# An antibody Fv against a bacterial riboflavin kinase domain-containing protein

An arginine on a helix marks this site on the target, a bacterial riboflavin kinase domain-containing protein, alongside a loop bearing neighbouring leucines. All structures and binding effects here are computed and would need experimental confirmation.

Target: MTTTRRHTGIVRTGQGDFARWMELLAAQYAALAGVELVPGTLNVELDEPWSMPAHALRLEPDPLLGTVRVFVAPCRIAGRSAFVLRTQANEEDRGDHPRNLVEIAADVHLRSVLGLADGDRVEVELPDEAHER

Starting Fv: VH: EVQLVQSGAEVKKPGESLKISCKGSGYDITEAPIGWVRQMPGKGLEWMGIIDPASSETRYSPSFQGQVTISADKSISTAYLQWSSLKASDTAMYYCARINPDPFALDFWGQGTLVTVSS VL: DIQMTQSPSSLSASVGDRVTITCRASQSIYNFLNWYQQKPGKAPKLLIYAASKLQSGVPSRFSGSGSGTDFTLTISSLQPEDFATYYCQQNYSVYWTFGQGTKVEVK

Modelled complex:
């Protein structure tokens, strides 16, 4: 059983890397998530650092496409079911994102559906296996 | 140092088969894909396709699908480009190149293999 | 299939000139664009990746800019060793494509 914790963060502008990866690997993301995800992510800068749980789902890299290993876990954002994504490099502190920056994907375009803009605060419920026995 | 050393120039007749090689050294070739690029005389660069030497998985540009075979033998750190029946229009310089996973780009190139097909 | 169109196809320049080469993609490729240099009789060499990032060992007089569909390679002060053909290449899609090349010749 995975325990979740409530986090608060600020919406930030992201890059297009996940949009490309999710377009190229749409079938694999859909199989992991159980739904078709809209390509792209919403960046949320959390008030506190967070780490992907050890049992997170993973998407293996495709060397022919230049994609990277990605960890995926279910979450909620503003009460809505979603998925939190981070690259292996970011989880190992050798990527571009610090531990308080997470990327959220869903089966809808989150900015539009939630009416979010950069700088808005949002609540995210994230899995937190690292604090369980 | 990273090096890709290609096999020597070839002069062939139409209908003959050919297999040219690209041997990698100074790195483990299973860590990065190898791509092939054609350059016809006086022309620009054309992407042919890519192989992951670890898995032998390939992907071809549509223009070259069914026209050539890309393969690798990781036990001898070598990738190959192969024709079953050469055409005069296959006359070109052929380059192999390593595809760095990050940045995703052709960062080291072989010296090229000139293939001349004439009757 | 993403077409890459370079402009100009060739240009004449003198040592010390500022040289600008453009590359246009037929659809947005974000920043998934690389630049290569090829001298006569030699293999191509990577100059710029991710539209604007300089490859290790490449002189700082080379720079890249742009995103989306329009990209530029700039040589701030042309040197004798820079007379070559330059190619852009998109790595956004599953099928990579090169521009047709821009030949930089001595004036």
């Amino acid at each position: 059983m995975t325990t979740t914790r409530r986090h608060t963060g600020i919406v930030r502008t992201g890059q297009g890397d996940f949009a490309r990866w999710m377009e190229l690997l749409a079938a694999q993301y859909a199989a992991l998530a159980g739904v078709e995800l809209v390509p792209g992510t919403l960046n949320v800068e959390l008030d506190e650092p967070w780490s992907m749980p050890a049992h997170a789902l993973r998407l293996e890299p495709d060397p022919l496409l230049g994609t990277v290993r990605v960890f995926v876990a279910p979450c909620r954002i503003a009460g809505r079911s979603a998925f939190v994504l981070r690259t292996q490099a970011n989880e190992e502190d050798r990527g571009d994102h610090p531990r308080n920056l997470v990327e959220i994907a869903a089966d809808v375009h989150l900015r539009s559906v939630l009416g979010l803009a950069d700088g808005d605060r949002v609540e995210v419920e994230l899995p937190d296996e690292a604090h369980e026995r | 140092e990273v090096q890709l050393v290609q096999s020597g120039a070839e002069v062939k007749k139409p209908g003959e088969s050919l297999k040219i090689s690209c041997k990698g050294s100074g790195y483990d070739i299973t860590e990065a894909p190898i791509g092939w690029v054609r350059q016809m005389p006086g022309k620009g660069l054309e992407w042919m396709g890519i192989i992951d030497p670890a898995s032998s998985e390939t992907r071809y540009s549509p223009s070259f699908q069914g026209q050539v075979t890309i393969s690798a033998d990781k036990s001898i750190s070598t990738a190959y480009l192969q024709w079953s029946s050469l055409k005069a229009s296959d006359t070109a310089m052929y380059y192999c190149a390593r595809i760095n996973p990050d940045p995703f780009a052709l960062d080291f190139w072989g010296q090229g293999t000139l293939v001349t097909v004439s009757s | 299939d993403i077409q890459m169109t370079q402009s100009p196809s060739s240009l004449s320049a003198s040592v010390g000139d500022r040289v600008t080469i453009t590359c246009r993609a037929s659809q947005s490729i974000y920043n998934f664009l690389n630049w290569y240099q090829q001298k006569p009789g030699k293999a191509p060499k990577l100059l710029i990746y991710a539209a604007s990032k300089l490859q290790s060992g490449v002189p700082s007089r080379f720079s890249g800019s742009g995103s989306g569909t329009d990209f530029t390679l700039t040589i701030s002060s042309l040197q004798p060793e820079d007379f070559a053909t330059y190619y852009c290449q998109q790595n956004y899609s599953v099928y990579w494509t090169f521009g047709q090349g821009t030949k930089v010749e001595v004036k």

H: and L: mark the binder's heavy and light chains, each numbered sequentially; unprefixed residues belong to the target. Initially, the heavy chain covers the D62–G66 loop, while the light chain meets helical D17, R20 and E23, plus L65. Each mutant is built on, and compared with, the best design so far.

## Mutant 1

Is H:R59→F/L:N91→D an upgrade?

Prediction: No, a downgrade. H:R59 in CDR-H2 forms a salt bridge with D62 and rests against L64 and L65, while L:N91 in CDR-L3 makes a backbone hydrogen bond to R20. The mutant has no reliable modelled pose, and neither replacement can be singled out.

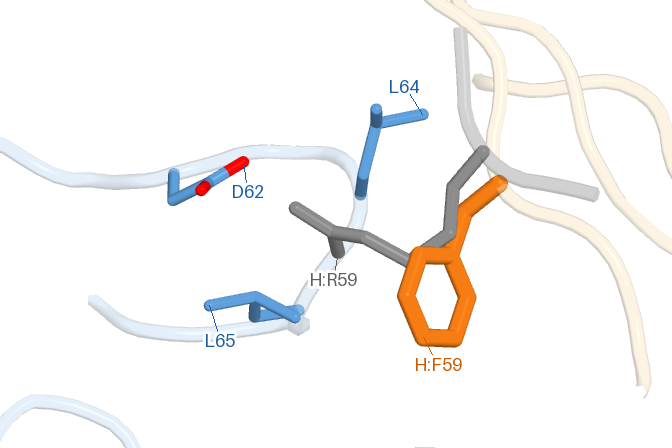
H:R59→F is shown with D62, L64 and L65, with the old side chain gray, the new one orange and target residues blue. Each close-up shows one of several predicted models, with close polar atoms joined by dashes; only those that persist from model to model count as bonds in the text.

## Mutant 2

What is the expected effect of H:R59→L on binding?

Prediction: Little or none. Leucine gives up the D62 salt bridge and only grazes L64 and L65, while H:D52 takes over from H:E57 against L64. The salt bridge therefore seems dispensable, but the starting design stays.

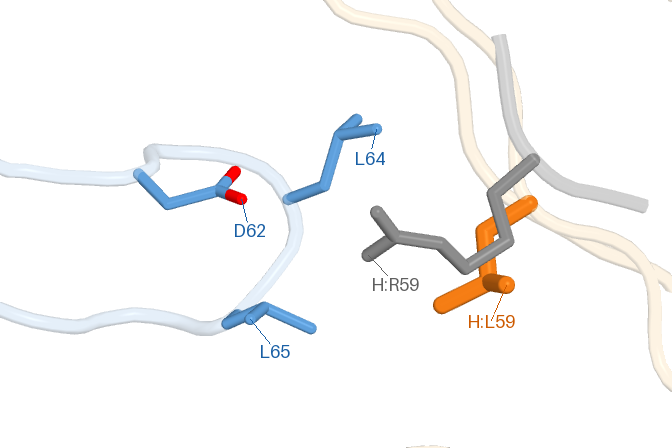
H:R59→L is shown with D62, L64 and L65.

## Mutant 3

Would H:R59→L/H:F104→V tighten or loosen the grip on the target?

Prediction: Loosen it greatly. No dependable pose emerges. Since H:R59→L alone is tolerated, suspicion falls on H:F104 in CDR-H3, whose ring lies against L65 and G66. Valine is probably too short to cover that surface.

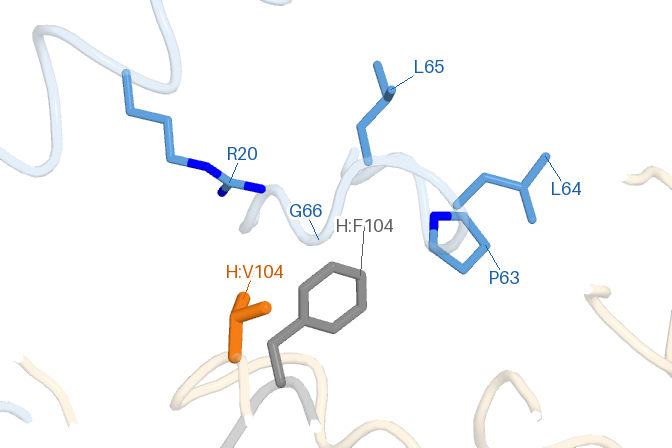
H:F104→V is shown with R20 and P63–G66.

## Mutant 4

Statement: H:F104→I would impair recognition of the target. True?

Prediction: True, recognition would be impaired. Isoleucine keeps the contact with G66 but loses L65. Being hydrophobic is apparently not enough here; the ring's reach and flat face may matter too.

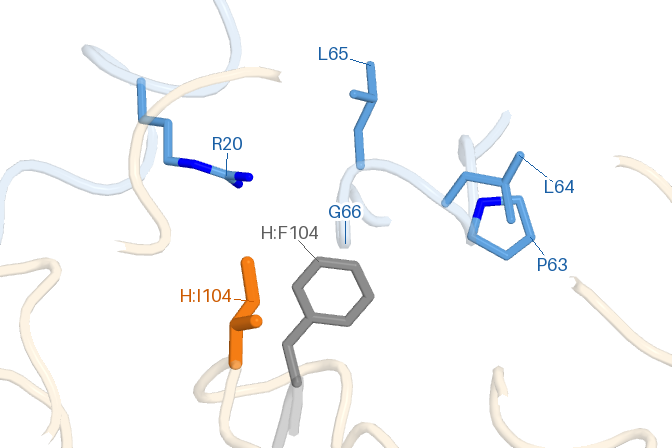
H:F104→I is shown with R20 and P63–G66.

## Mutant 5

Is H:D52→A/L:N91→G an upgrade?

Prediction: No, a large downgrade. H:D52 in CDR-H2 normally sits against P63, and the mutant cannot be placed with confidence. Alanine offers less surface, and glycine may loosen the backbone that bonds to R20, but their effects are not separated.

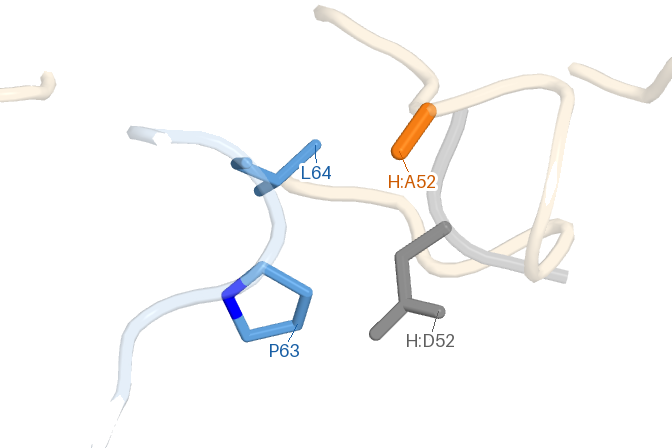
H:D52→A is shown with P63 and L64.

## Mutant 6

How is H:F104→G/L:N91→L expected to affect binding?

Prediction: It should diminish binding sharply. Glycine removes the ring covering L65 and G66, while leucine puts a nonpolar side chain at a position bonded to R20. The pose becomes uncertain, and either replacement could contribute.

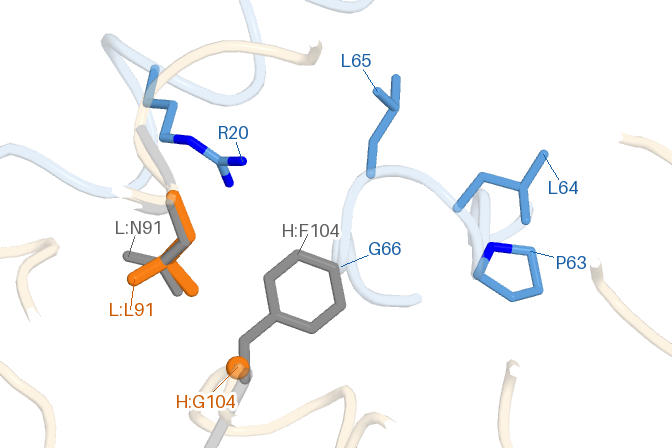
H:F104→G/L:N91→L is laid onto the earlier design's pose, with R20 and P63–G66.

## Mutant 7

Would H:D52→N/H:E57→I tighten or loosen the grip?

Prediction: Loosen it considerably. These acidic CDR-H2 residues lie against P63 and L64, respectively. Isoleucine might seem a natural partner for L64, yet the mutant yields no trustworthy pose. The old contacts do not explain why.

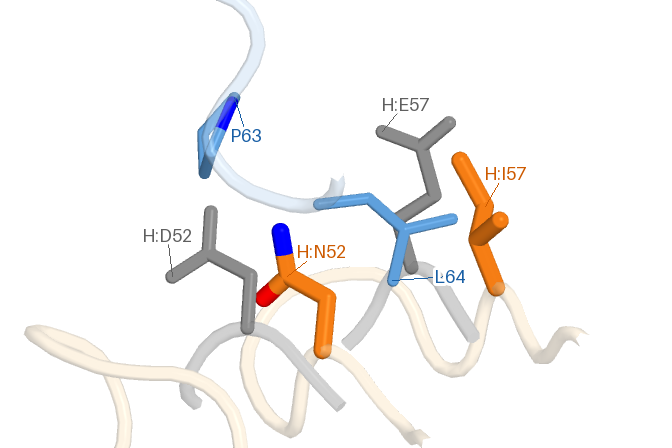
H:D52→N/H:E57→I is shown with P63 and L64.

## Mutant 8

Statement: H:I51→F would impair recognition. True?

Prediction: True, it would suffer. H:I51 only brushes L64, yet phenylalanine leaves the pose in doubt. So light a contact explains little; perhaps the replacement disturbs the shape of CDR-H2.

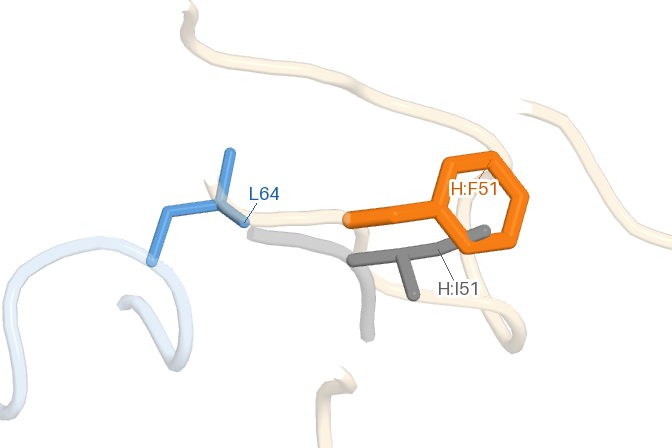
H:I51→F is shown with L64.

## Mutant 9

Is L:V94→A an upgrade?

Prediction: Yes, an upgrade. Valine in CDR-L3 presses against L65, whereas alanine just skims L24 and L65. Less packing does not itself explain a gain, though a smaller side chain may let the surfaces settle together more easily. This becomes the best design so far.

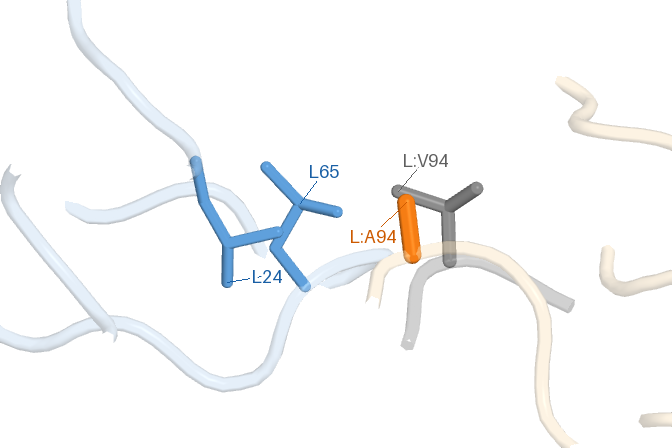
L:V94→A is shown with L24 and L65.

## Mutant 10

What should H:N100→D/L:N31→Y do to binding?

Prediction: It is expected to enhance binding. L:N31 in CDR-L1 has no lasting target contact, but tyrosine lies against Q15 and D17 and hydrogen-bonds to D17. H:100 in CDR-H3 makes no stable contact with either side chain, and H:P33 eases away from P63. Tyrosine's reach and hydroxyl offer a plausible explanation, although an indirect effect of the aspartate remains possible. Both replacements are carried forward, joining L:A94.

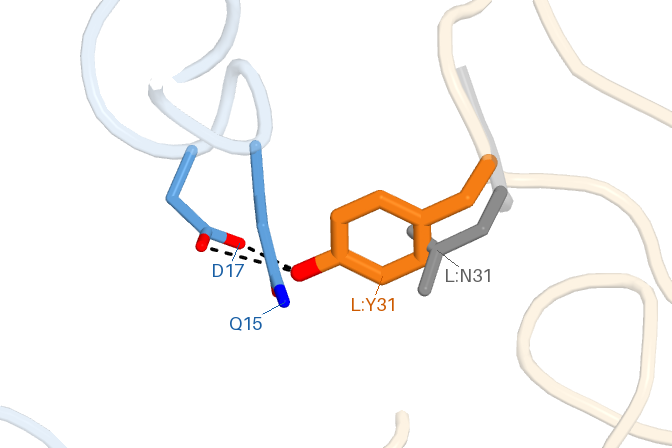
L:N31→Y is shown with Q15 and D17.

## Mutant 11

Would L:Y31→A/L:A94→Y tighten or loosen the grip?

Prediction: Loosen it. Alanine at L:31 forfeits the Q15 and D17 contacts, hydrogen bond included. Tyrosine at L:94 sits more fully against L24 and L65, yet the pair is a net loss. The missing contacts, added bulk or both could be responsible.

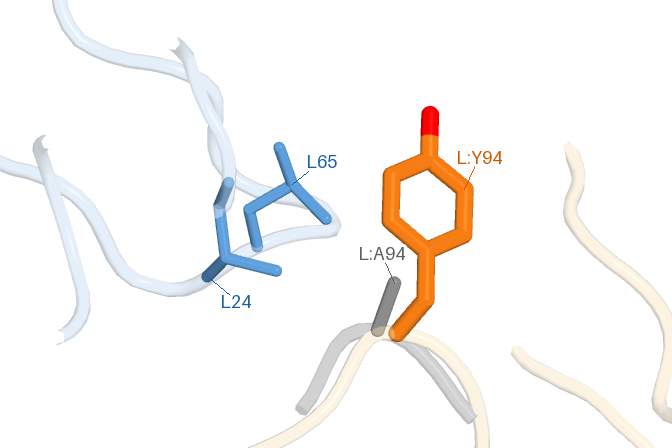
L:A94→Y is shown with L24 and L65.

## Mutant 12

Statement: H:P33→T/H:I51→Q would impair recognition. True?

Prediction: True, recognition would weaken. Threonine in CDR-H1 firms up a faint contact with P63, and glutamine, like isoleucine, hardly reaches L64. These contacts do not account for the decline. Losing proline's rigidity or isoleucine's support within the antibody might.

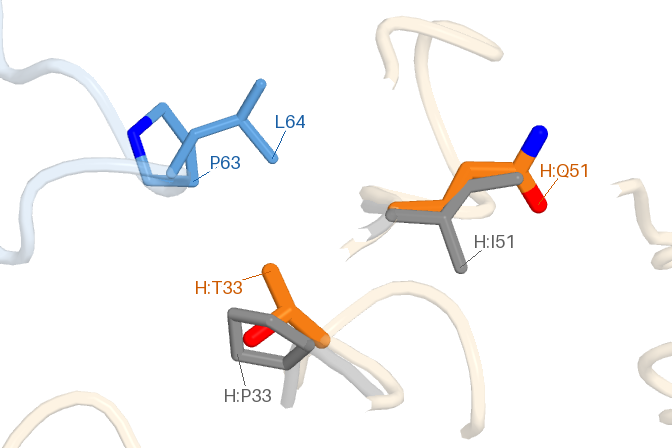
H:P33→T/H:I51→Q is shown with P63 and L64.

## Mutant 13

Is H:F104→K an upgrade?

Prediction: No, a steep downgrade. In the best design so far, the ring spans L64, L65 and G66. Lysine retains only G66, and new contacts from H:D52 and H:E57 to L64 do not compensate. A flexible, charged side chain seems ill suited to this nonpolar patch.

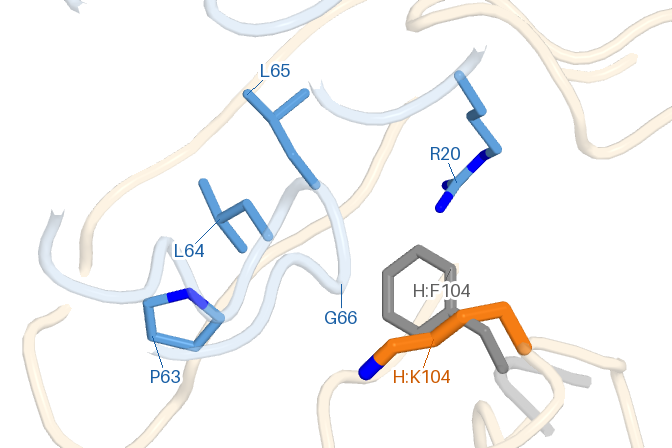
H:F104→K is shown with R20 and P63–G66.

## Mutant 14

What effect on binding is expected from H:T58→V/H:F104→P?

Prediction: Much weaker binding. Valine in CDR-H2 grazes L64, just as threonine does. Proline trades the ring's broad coverage for glancing contacts with R20, L65 and G66, while H:D52 gains contact with L64. Losing the ring is the likelier cause, given the other H:104 mutants, though this pair does not isolate it.

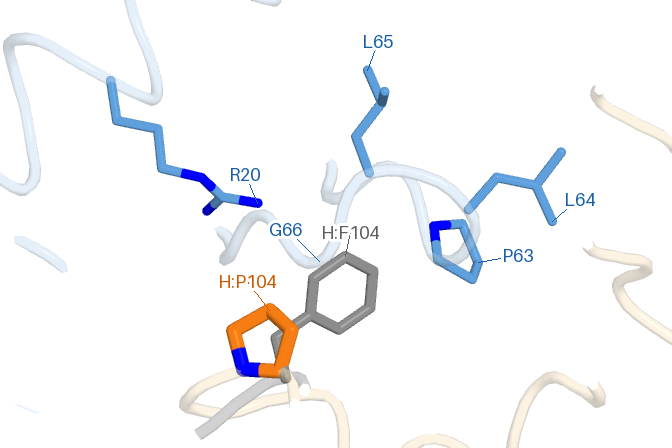
H:F104→P is shown with R20 and P63–G66.

## The resulting design

Mutant 10 is the best overall, carrying H:N100→D/L:N31→Y/L:V94→A. It is predicted to bind far better than the starting design, with a confidently modelled interface.

Final Fv: VH: EVQLVQSGAEVKKPGESLKISCKGSGYDITEAPIGWVRQMPGKGLEWMGIIDPASSETRYSPSFQGQVTISADKSISTAYLQWSSLKASDTAMYYCARIDPDPFALDFWGQGTLVTVSS VL: DIQMTQSPSSLSASVGDRVTITCRASQSIYYFLNWYQQKPGKAPKLLIYAASKLQSGVPSRFSGSGSGTDFTLTISSLQPEDFATYYCQQNYSAYWTFGQGTKVEVK

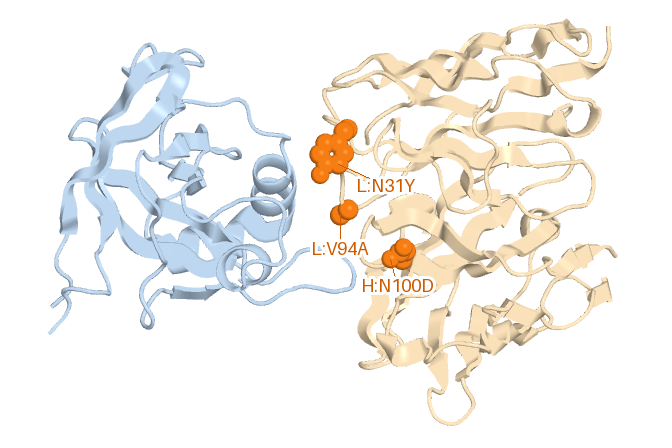
The whole final complex is shown with the target pale blue, the binder pale orange and side chains differing from the start as orange spheres.

## What this target wants

On the target's loop, the predictions favor a broad aromatic ring at H:104 covering L64, L65 and G66, with H:I50 against L64 and H:D52 against P63. H:R59 pairs with D62, although leucine does about as well. H:E57 sits near the like-charged D62, but its only replacement comes in a much poorer double mutant.

Around the helix, they favor light-chain aromatics: L:Y30 against G16 and A19, L:F32 against D17 and R20, and tyrosines at L:31 and L:92 hydrogen-bonding to D17 and E23, respectively. L:N91 and L:Y92 hold R20 through backbone hydrogen bonds, and small alanine suits L:94. The advantage of L:Y31 is seen only together with H:D100.

The predictions argue against aliphatic, tiny or charged side chains at H:104 and phenylalanine at H:51. They also suggest caution at H:P33, H:D52 and L:N91, whose replacements appear only in poorer double mutants.